# Fitting an antibody to phosphoribosyl-AMP cyclohydrolase

How does an antibody grip a surface where charged side chains sit beside tryptophans and exposed backbone? Covering nonpolar groups is usually favorable, but polar groups that give up water need new partners at the right distance and angle. This site on phosphoribosyl-AMP cyclohydrolase from Clostridium botulinum poses both problems at once.

Target sequence: MNLQEILKEIDFKKGEGLIPTIIQDFYSGEVLMLAYMNKESLEKTIETNTTWFWSRSREELWNKGATSGNLQYVKSIHIDCDGDTLLIKVEQVGPACHTGHRSCFYTTLI

Starting antibody Fv: VH: EVTLKESGPALVKPTQTLTLTCTFSGFSLNDPNESVGWIRQPPGKALEWLANINFISKEKYNPSLKNRLTISKDTSKNQVVLTMTNMDPVDTATYYCARETEFAYDVWGQGTMVTVSS VL: DIQMTQSPSSLSASVGDRVTITCLASEDIDDKLAWYQQKPGKAPKLLIYAASNLYSGVPSRFSGSGSGTDYTLTISSLQPEDFATYYCQQDYRWPWTFGGGTKVEIK

This is the structural model for those sequences.
């Protein structure tokens, strides 16, 4: 699928230009984090084979792990049945969370 | 090694425009997640953030300064320029440029003292 | 704008003391909080980023904690070189804002 075909599968209108994106460890299946993408960050993700996100609070594009070296290399990209959520399976270098945990979902409530 | 250095006039008269240049090395403003900001500190007072420009040329400004600020970059020269119009004695401060990555201003220039007086 | 209220404004302590400095944000800042150290006539130096992460080269006696609106910088055993002014800064939402500073002095 080329970029134009990929972008047609995605409903950016529902999220006002943003799509929630789940990041999963390709090898272990562990869910690592959730962040948001806009069209530009998804294009850069595909182009660079590393995950790029849009920060809602900072209103800027960012490349996950570019500074720390803890990059997320894309293995596959999946869209949900409604076209409004992405799942990206990655090879995660080091921890995904700024706390040093492998996953941002390290706190158990039940 | 990342370094930044501020340059510009030490003395400016009221109403004049201040132009400060930040020259840096050890990174590029084409590199992902890199940005440069300007922060000032009046003598004996707290730090005040002024402006930021990032690797995709997105500009952010302190709204309290009422559009007196312009920030720009020349990536080929590793420079960021801050322009501040209509200077007033209350703008007397040390002006810093600093590199921001995803989380903080981790490397700062030494600062340049700018005095605004007749 | 997010206001950062830092306390105390100054404190006196002896070498070896445990020192705590607090920073209160006017709204939840999701751990987007940095701590800086500044000595007279010098630029600030980053100590802590993202509320609790020790910056490279910073001594382990410095630590950051807290969440939501309430954040703390702790110096576990104060050293002579730690006499400085300390600032918190939020990087959650533009414009970036700093606390008013805490001056740490020798008793």
């Amino acid at each position: 699928m080329n970029l134009q075909e990929i972008l047609k599968e995605i409903d950016f209108k529902k999220g006002e230009g943003l799509i929630p994106t789940i990041i999963q460890d390709f090898y272990s299946g562990e869910v690592l984090m959730l962040a948001y993408m806009n069209k530009e960050s998804l294009e850069k993700t595909i182009e660079t084979n590393t995950t790029w996100f849009w920060s809602r609070s900072r209103e800027e594009l960012w490349n996950k792990g570019a500074t720390s070296g803890n990059l997320q290399y894309v293995k596959s990209i999946h869209i949900d049945c409604d076209g409004d959520t992405l799942l990206i399976k990655v090879e995660q270098v080091g921890p995904a969370c700024h706390t040093g945990h492998r996953s941002c979902f390290y706190t158990t409530l039940i | 090694e990342v370094t930044l250095k501020e340059s510009g006039p030490a003395l400016v008269k009221p109403t004049q425009t201040l132009t400060l240049t930040c020259t840096f090395s050890g990174f590029s403003l084409n590199d992902p997640n890199e940005s440069v900001g300007w922060i000032r500190q009046p003598p004996g007072k707290a730090l005040e953030w002024l402006a930021n420009i990032n690797f995709i040329s997105k500009e952010k400004y302190n709204p309290s300064l009422k559009n007196r600020l312009t920030i720009s970059k020349d990536t080929s020269k590793n420079q960021v320029v801050l322009t501040m119009t209509n200077m007033d004695p209350v703008d007397t401060a040390t002006y810093y440029c600093a590199r921001e990555t995803e989380f903080a201003y981790d490397v700062w220039g030494q600062g340049t003292m700018v005095t605004v007086s007749s | 704008d997010i206001q950062m209220t830092q306390s105390p404004s100054s404190l006196s302590a002896s070498v070896g003391d445990r020192v705590t400095i607090t920073c209160l944000a006017s709204e939840d800042i999701d751990d987007k909080l940095a701590w800086y150290q500044q000595k007279p006539g010098k630029a600030p130096k980053l100590l802590i980023y993202a509320a609790s992460n020790l910056y490279s080269g910073v001594p382990s006696r410095f630590s950051g904690s807290g969440s939501g609106t309430d954040y703390t910088l702790t110096i576990s055993s104060l050293q002579p070189e730690d006499f400085a002014t300390y600032y918190c800064q939020q990087d959650y939402r533009w414009p970036w804002t700093f606390g008013g500073g805490t001056k740490v002095e020798i008793k």

Structures and binding effects alike come from a computer model, not from measurement. Each variant is built on the running best and compared with it. VH and VL mark the antibody's heavy and light chains, and numbering runs sequentially along each chain.

## 1. What does VL Tyr92Ser do to binding?

VL Tyr92, in CDR-L3, rests against target Ser57 and hydrogen-bonds to it through its own backbone. Serine keeps a hydroxyl but drops the ring.

Prediction: The modelled interaction gets weaker, and the starting design remains the running best. The model cannot place this variant reliably, so lost ring packing is only a tentative explanation.

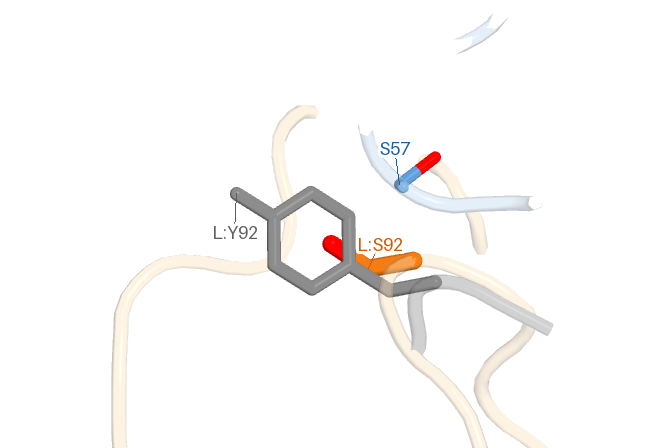
VL Tyr92Ser beside target Ser57, with the old side chain gray, the new one orange and target residues blue. Each close-up shows one of several predicted models, with close polar atoms joined by dashes; the text goes by what most predictions agree on, which may be fewer bonds.

## 2. How does VL Trp96Leu fare?

VL Trp96, also in CDR-L3, lies against target Arg58. Leucine is smaller but still nonpolar.

Prediction: A large predicted gain makes this the running best. Leu96 only grazes Arg58, while VL Arg93 now meets target Ser57. The VL Asp91 salt bridge to Arg58 disappears, as do the VH Asn54 hydrogen bond to target Glu60 and VH Ile56 packing against target Leu61. These contacts do not explain the gain; perhaps less bulk lets the loop settle better.

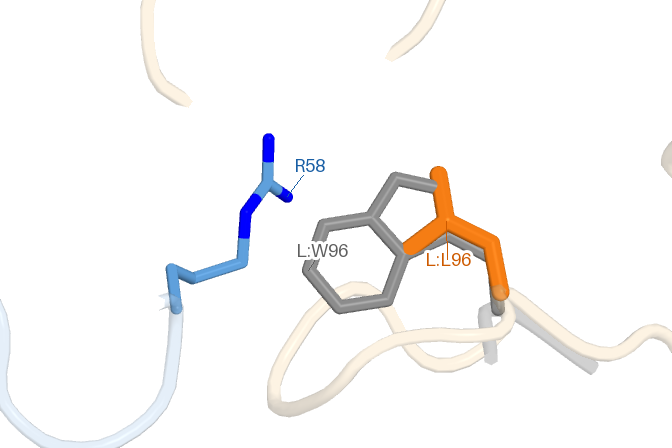
VL Trp96Leu beside target Arg58.

## 3. What follows from VL Asp31Ser?

VL Asp31, in CDR-L1, just brushes target His98. Serine removes its negative charge.

Prediction: Modelled binding is about the same, so Asp31 stays. Serine finds no lasting partner, although VH Glu102 gains a hydrogen bond to the backbone of target Gly65. Position 31 appears peripheral.

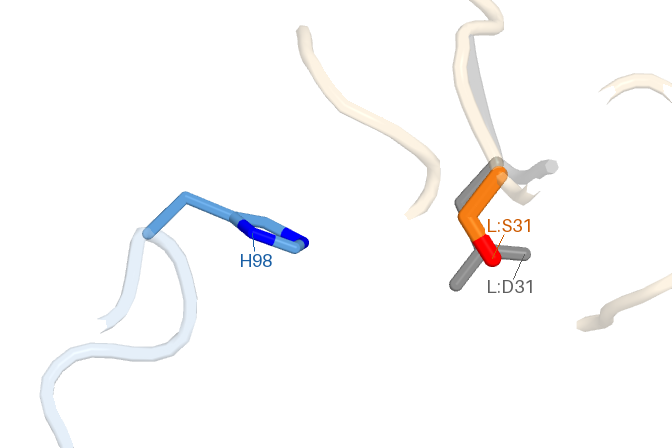
VL Asp31Ser near target His98.

## 4. What happens with VL Trp94Tyr?

In CDR-L3, VL Trp94 presses against target Arg58 and hydrogen-bonds to its backbone. Tyrosine offers a smaller ring tipped with a hydroxyl.

Prediction: The change is predicted to impair binding and is dropped. Tyr94 still lies against Arg58 and hydrogen-bonds to it and to target Glu60, but the bond to the backbone is gone. Tryptophan's shape and backbone bond may be worth more than these replacements.

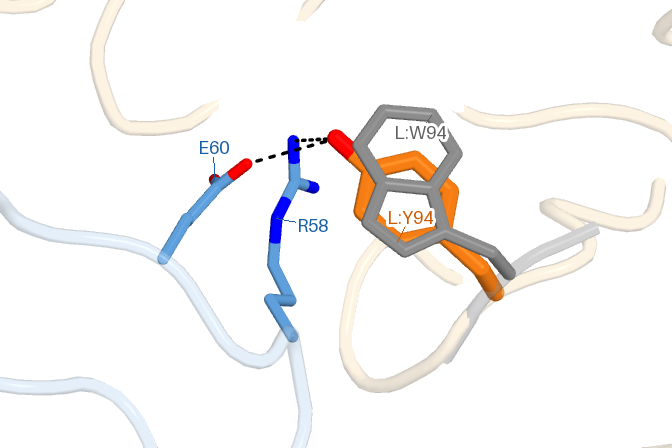
VL Trp94Tyr with target Arg58 and Glu60.

## 5. How does VH Pro32Ala compare?

VH Pro32, in CDR-H1, sits against target Trp52 and Asn63. Alanine is also small but leaves the backbone freer.

Prediction: The model sees little difference, and proline is retained. Alanine touches the same residues, and VH Ile56 regains its packing against target Leu61. Proline's rigidity seems dispensable here.

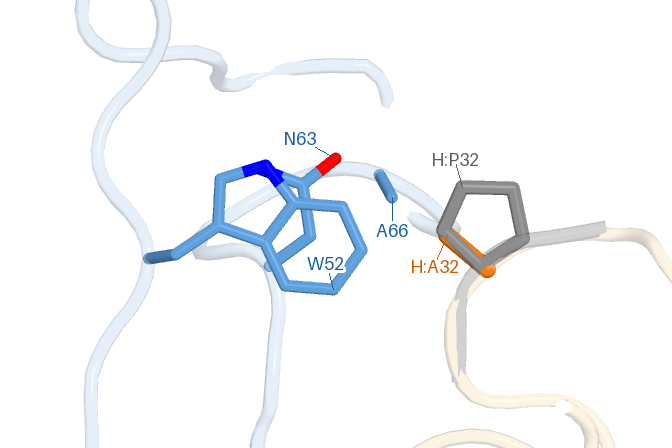
VH Pro32Ala with target Trp52, Asn63 and Ala66.

## 6. What is the effect of VL Leu96Met?

VL Leu96 makes only glancing contact with target Arg58. Methionine is similar in volume but unbranched.

Prediction: Predicted binding holds roughly level, so leucine stays. Methionine also skims Arg58, consistent with a position that suits a medium nonpolar side chain better than bulky tryptophan.

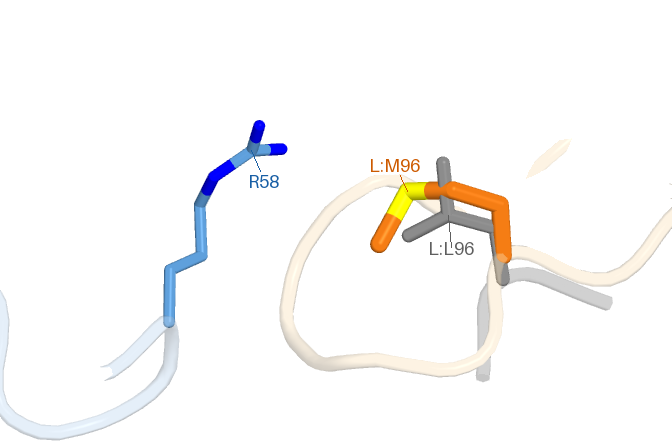
VL Leu96Met beside target Arg58.

## 7. What does VH Glu100Asp do?

VH Glu100, in CDR-H3, forms a salt bridge with target Arg58. Aspartate carries the same charge on a side chain one carbon shorter.

Prediction: The modelled interaction gets much weaker, and glutamate stays. Asp100 still forms the bridge, and VH Glu102 picks up contact with target Trp62, so the contacts offer no obvious cause. The shorter reach may force a poorer geometry.

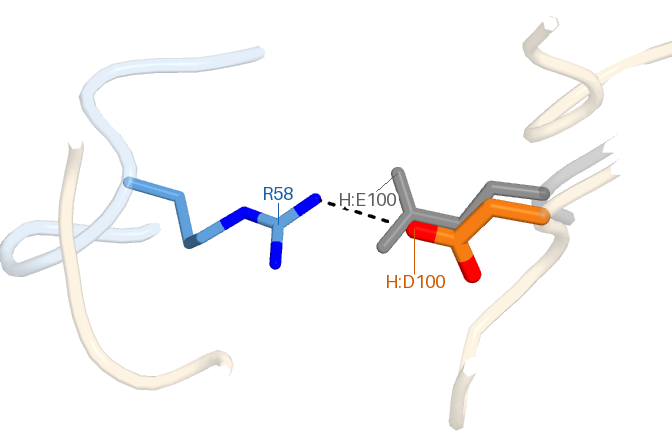
VH Glu100Asp beside target Arg58.

## 8. How does VH Glu100Gln fare?

Glutamine keeps the length of VH Glu100 but removes the charge that pairs with target Arg58.

Prediction: This variant is less likely to bind, by the model, and is set aside. A hydrogen bond to Arg58 replaces the salt bridge. Together with the aspartate result, this suggests that both charge and reach matter.

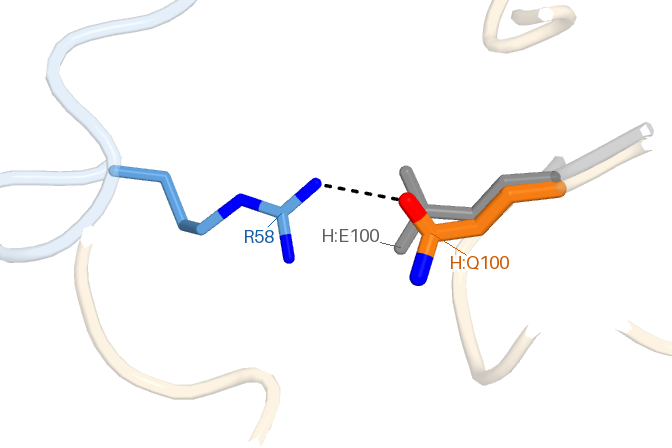
VH Glu100Gln beside target Arg58.

## 9. What happens with VH Pro32Tyr?

This change puts a large aromatic ring where VH Pro32 meets target Trp52 and Asn63.

Prediction: The predicted loss is large, and proline stays. No dependable pose emerges. Since alanine is tolerated, a plausible reading is that tyrosine needs more room than the position offers.

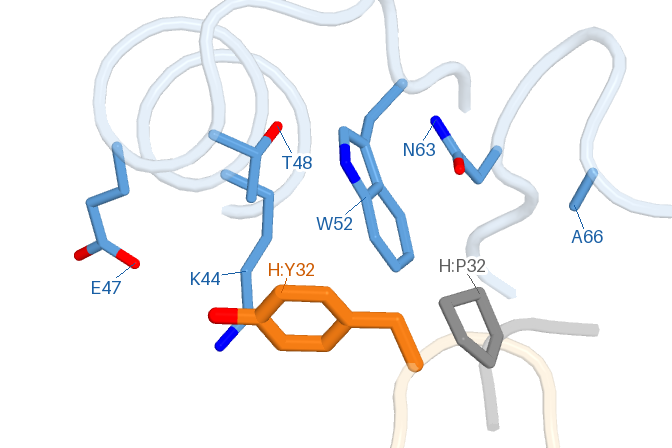
VH Pro32Tyr with target residues including Trp52, Asn63 and Ala66.

## 10. What follows from VH Thr101Leu?

VH Thr101, in CDR-H3, leans on target Thr67. Leucine adds nonpolar bulk and removes a hydroxyl.

Prediction: Leucine is predicted to impair binding and is not kept. It still contacts Thr67, and the salt bridge from VL Asp91 to target Arg58 returns. The contacts leave the loss unexplained, though a small polar residue may better suit its polar neighbor.

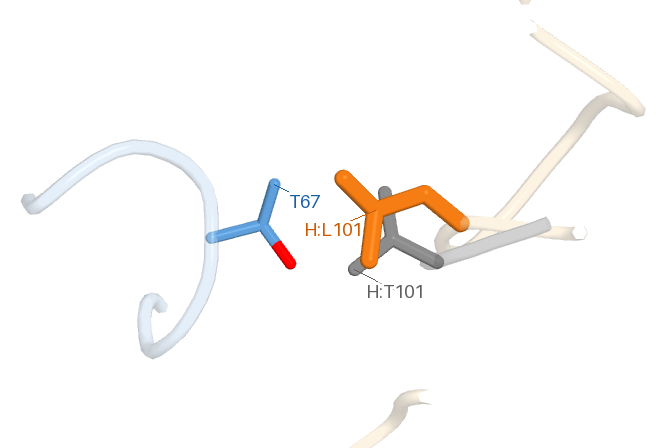
VH Thr101Leu beside target Thr67.

## 11. How does VH Asn33Tyr compare?

VH Asn33, in CDR-H1, nestles against target Trp62 and Asn63 and hydrogen-bonds to the Asn63 backbone. Tyrosine replaces its compact amide with a ring.

Prediction: By the model, this variant is far less likely to bind, so asparagine remains. The new pose is uncertain, but tyrosine probably crowds the site and cannot reproduce the short-range backbone bond.

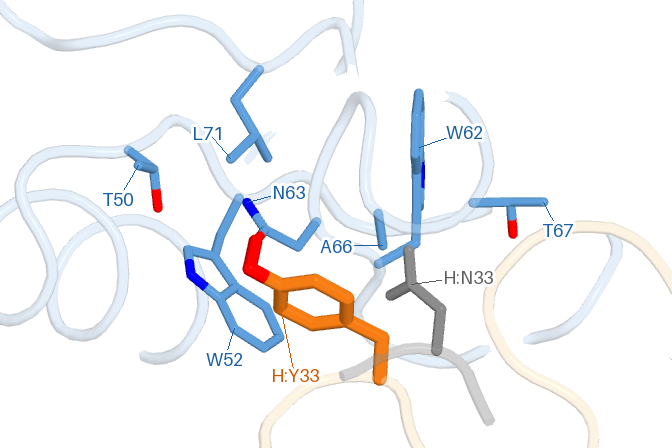
VH Asn33Tyr with target residues including Trp52, Trp62 and Asn63.

## 12. What is the effect of VL Asp91Glu?

In the running best, VL Asp91 of CDR-L3 uses its backbone to hydrogen-bond to target Arg58. Glutamate extends the acidic side chain.

Prediction: The modelled interaction is essentially unchanged, and the change is not carried forward. Glu91 keeps the backbone bond and adds a salt bridge to Arg58. With VH Glu100 already paired to that arginine, another charge may barely repay the cost of shedding water.

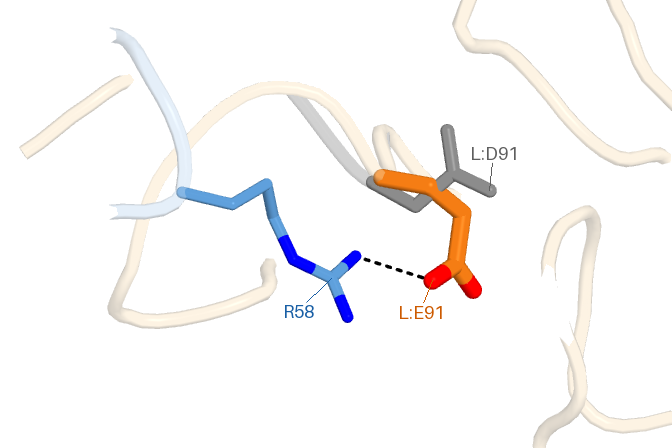
VL Asp91Glu beside target Arg58.

## 13. What does VL Asp91Tyr do?

Here VL Asp91, with its backbone bond to target Arg58, gives way to a neutral aromatic residue.

Prediction: The modelled interaction gets stronger, and this variant becomes the running best. Tyr91 keeps the backbone bond, with no new target contact to account for the gain. It may support the surrounding loops, or avoid burying a charge that contributes little.

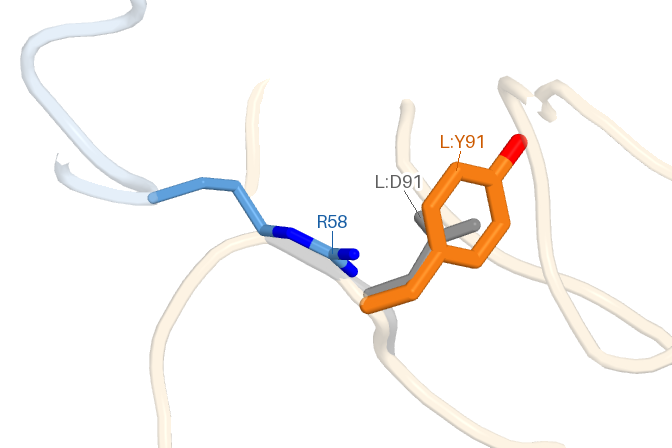
VL Asp91Tyr beside target Arg58.

## 14. How does VH Glu100Asp fare alongside VL Tyr91?

VH Glu100 still forms its salt bridge with target Arg58. It is shortened again, now with no acid at VL position 91.

Prediction: The result is a predicted loss, less severe than before, and glutamate stays. Aspartate again keeps the bridge. Losing in both backgrounds supports the idea that glutamate's length gives a better fit.

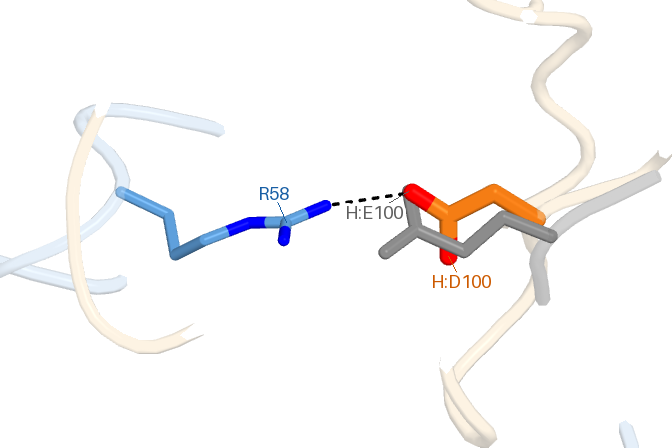
VH Glu100Asp beside target Arg58.

## 15. What happens with VL Arg93Ser?

VL Arg93, in CDR-L3, rests against target Ser57. Serine removes its charge and most of its length.

Prediction: There is no clear predicted gain or loss, so arginine remains. Ser93 maintains the contact, which suggests that the long, charged tip contributes little.

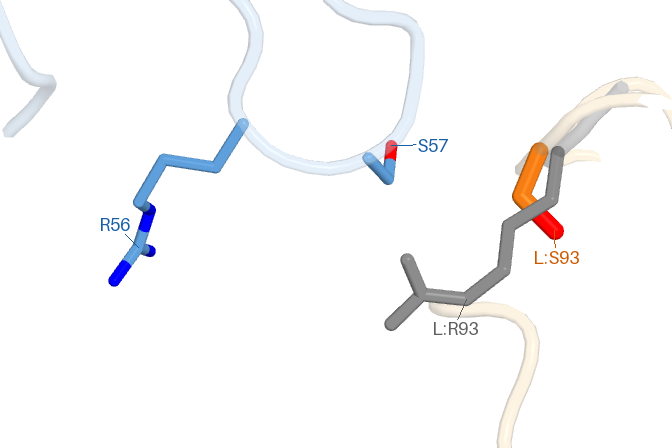
VL Arg93Ser with target Arg56 and Ser57.

## 16. What follows from VH Ile56Gln?

VH Ile56, in CDR-H2, scarcely reaches target Leu61 in the running best. Glutamine is longer and ends in a polar amide.

Prediction: The change is predicted to improve binding and joins the running best. Gln56 lies against Leu61 and hydrogen-bonds to Glu40 on a target helix, while VH Thr101 gains a hydrogen bond to target Thr67. Glutamine likely suits this mixed patch because its stem can pack while its tip reaches a polar partner.

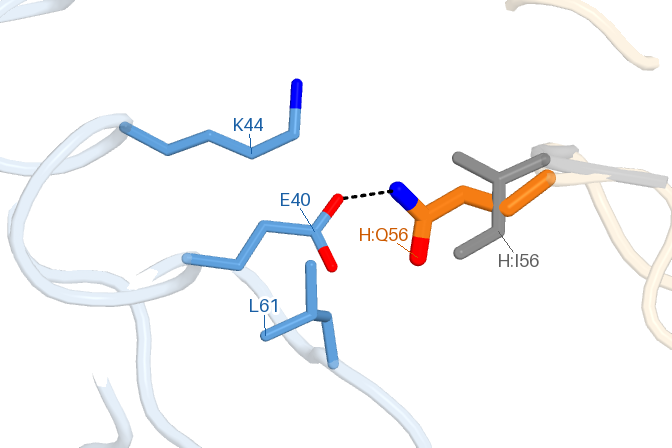
VH Ile56Gln with target Glu40, Lys44 and Leu61.

## 17. How does VH Phe103Trp compare?

VH Phe103, in CDR-H3, sits against target Thr67. Tryptophan enlarges the aromatic surface.

Prediction: Modelled binding is much the same, and phenylalanine stays. Trp103 contacts target Arg58 and Trp62 instead, while VH Glu102 loses its packing against Thr67. The trade appears roughly even.

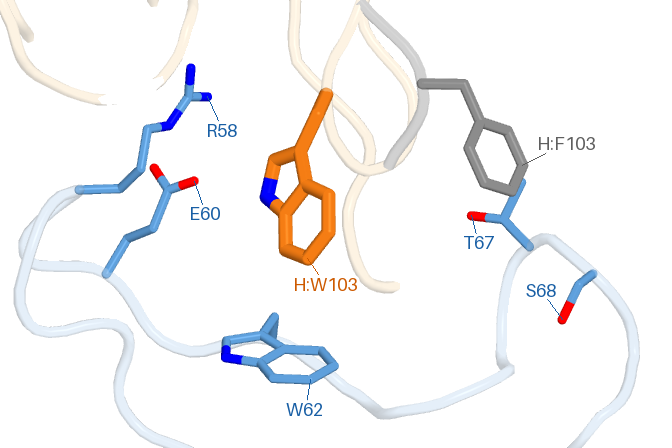
VH Phe103Trp with target residues including Arg58, Trp62 and Thr67.

## The resulting design

The overall best is variant 16, combining VH Ile56Gln with VL Asp91Tyr/Trp96Leu. It shows a large predicted gain over the start, and the model is confident in its interface.

Final sequence: VH: EVTLKESGPALVKPTQTLTLTCTFSGFSLNDPNESVGWIRQPPGKALEWLANINFQSKEKYNPSLKNRLTISKDTSKNQVVLTMTNMDPVDTATYYCARETEFAYDVWGQGTMVTVSS VL: DIQMTQSPSSLSASVGDRVTITCLASEDIDDKLAWYQQKPGKAPKLLIYAASNLYSGVPSRFSGSGSGTDYTLTISSLQPEDFATYYCQQYYRWPLTFGGGTKVEIK

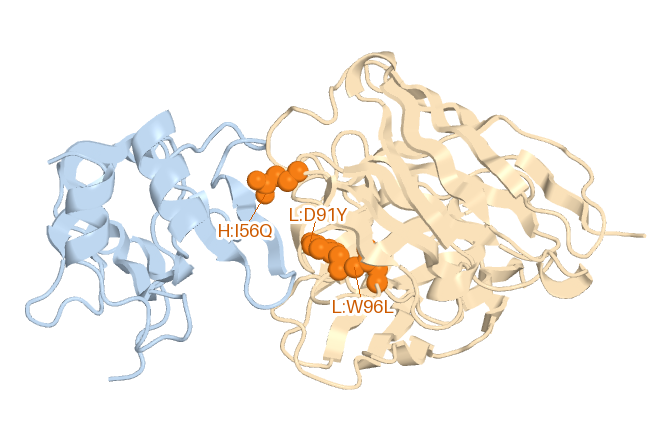
The final complex, with the target pale blue, the binder pale orange and side chains that differ from the start as orange spheres.

## What this target wants from a binder

The predictions favor careful packing around target Arg58: glutamate at VH 100 for charge and reach, and tryptophan at VL 94 to cover the arginine and bond to its backbone. Nearby, they prefer tyrosine to an acid at VL 91, and a medium nonpolar residue such as leucine or methionine at VL 96. Against target Ser57, tyrosine at VL 92 is favored over serine.

Along the target's strands, the model favors a small residue at VH 32 against Trp52, and asparagine at VH 33 to bond to the Asn63 backbone. It prefers glutamine at VH 56, spanning target Leu61 and Glu40, and threonine at VH 101, facing target Thr67. VL 31, VL 93 and VH 103 tolerate the changes tried.

The predictions argue against large rings at VH 32, VH 33 and VL 96, and against shortening or neutralizing VH Glu100. They also caution against chasing contacts for their own sake, since an added salt bridge or hydrogen bond need not strengthen the modelled interaction.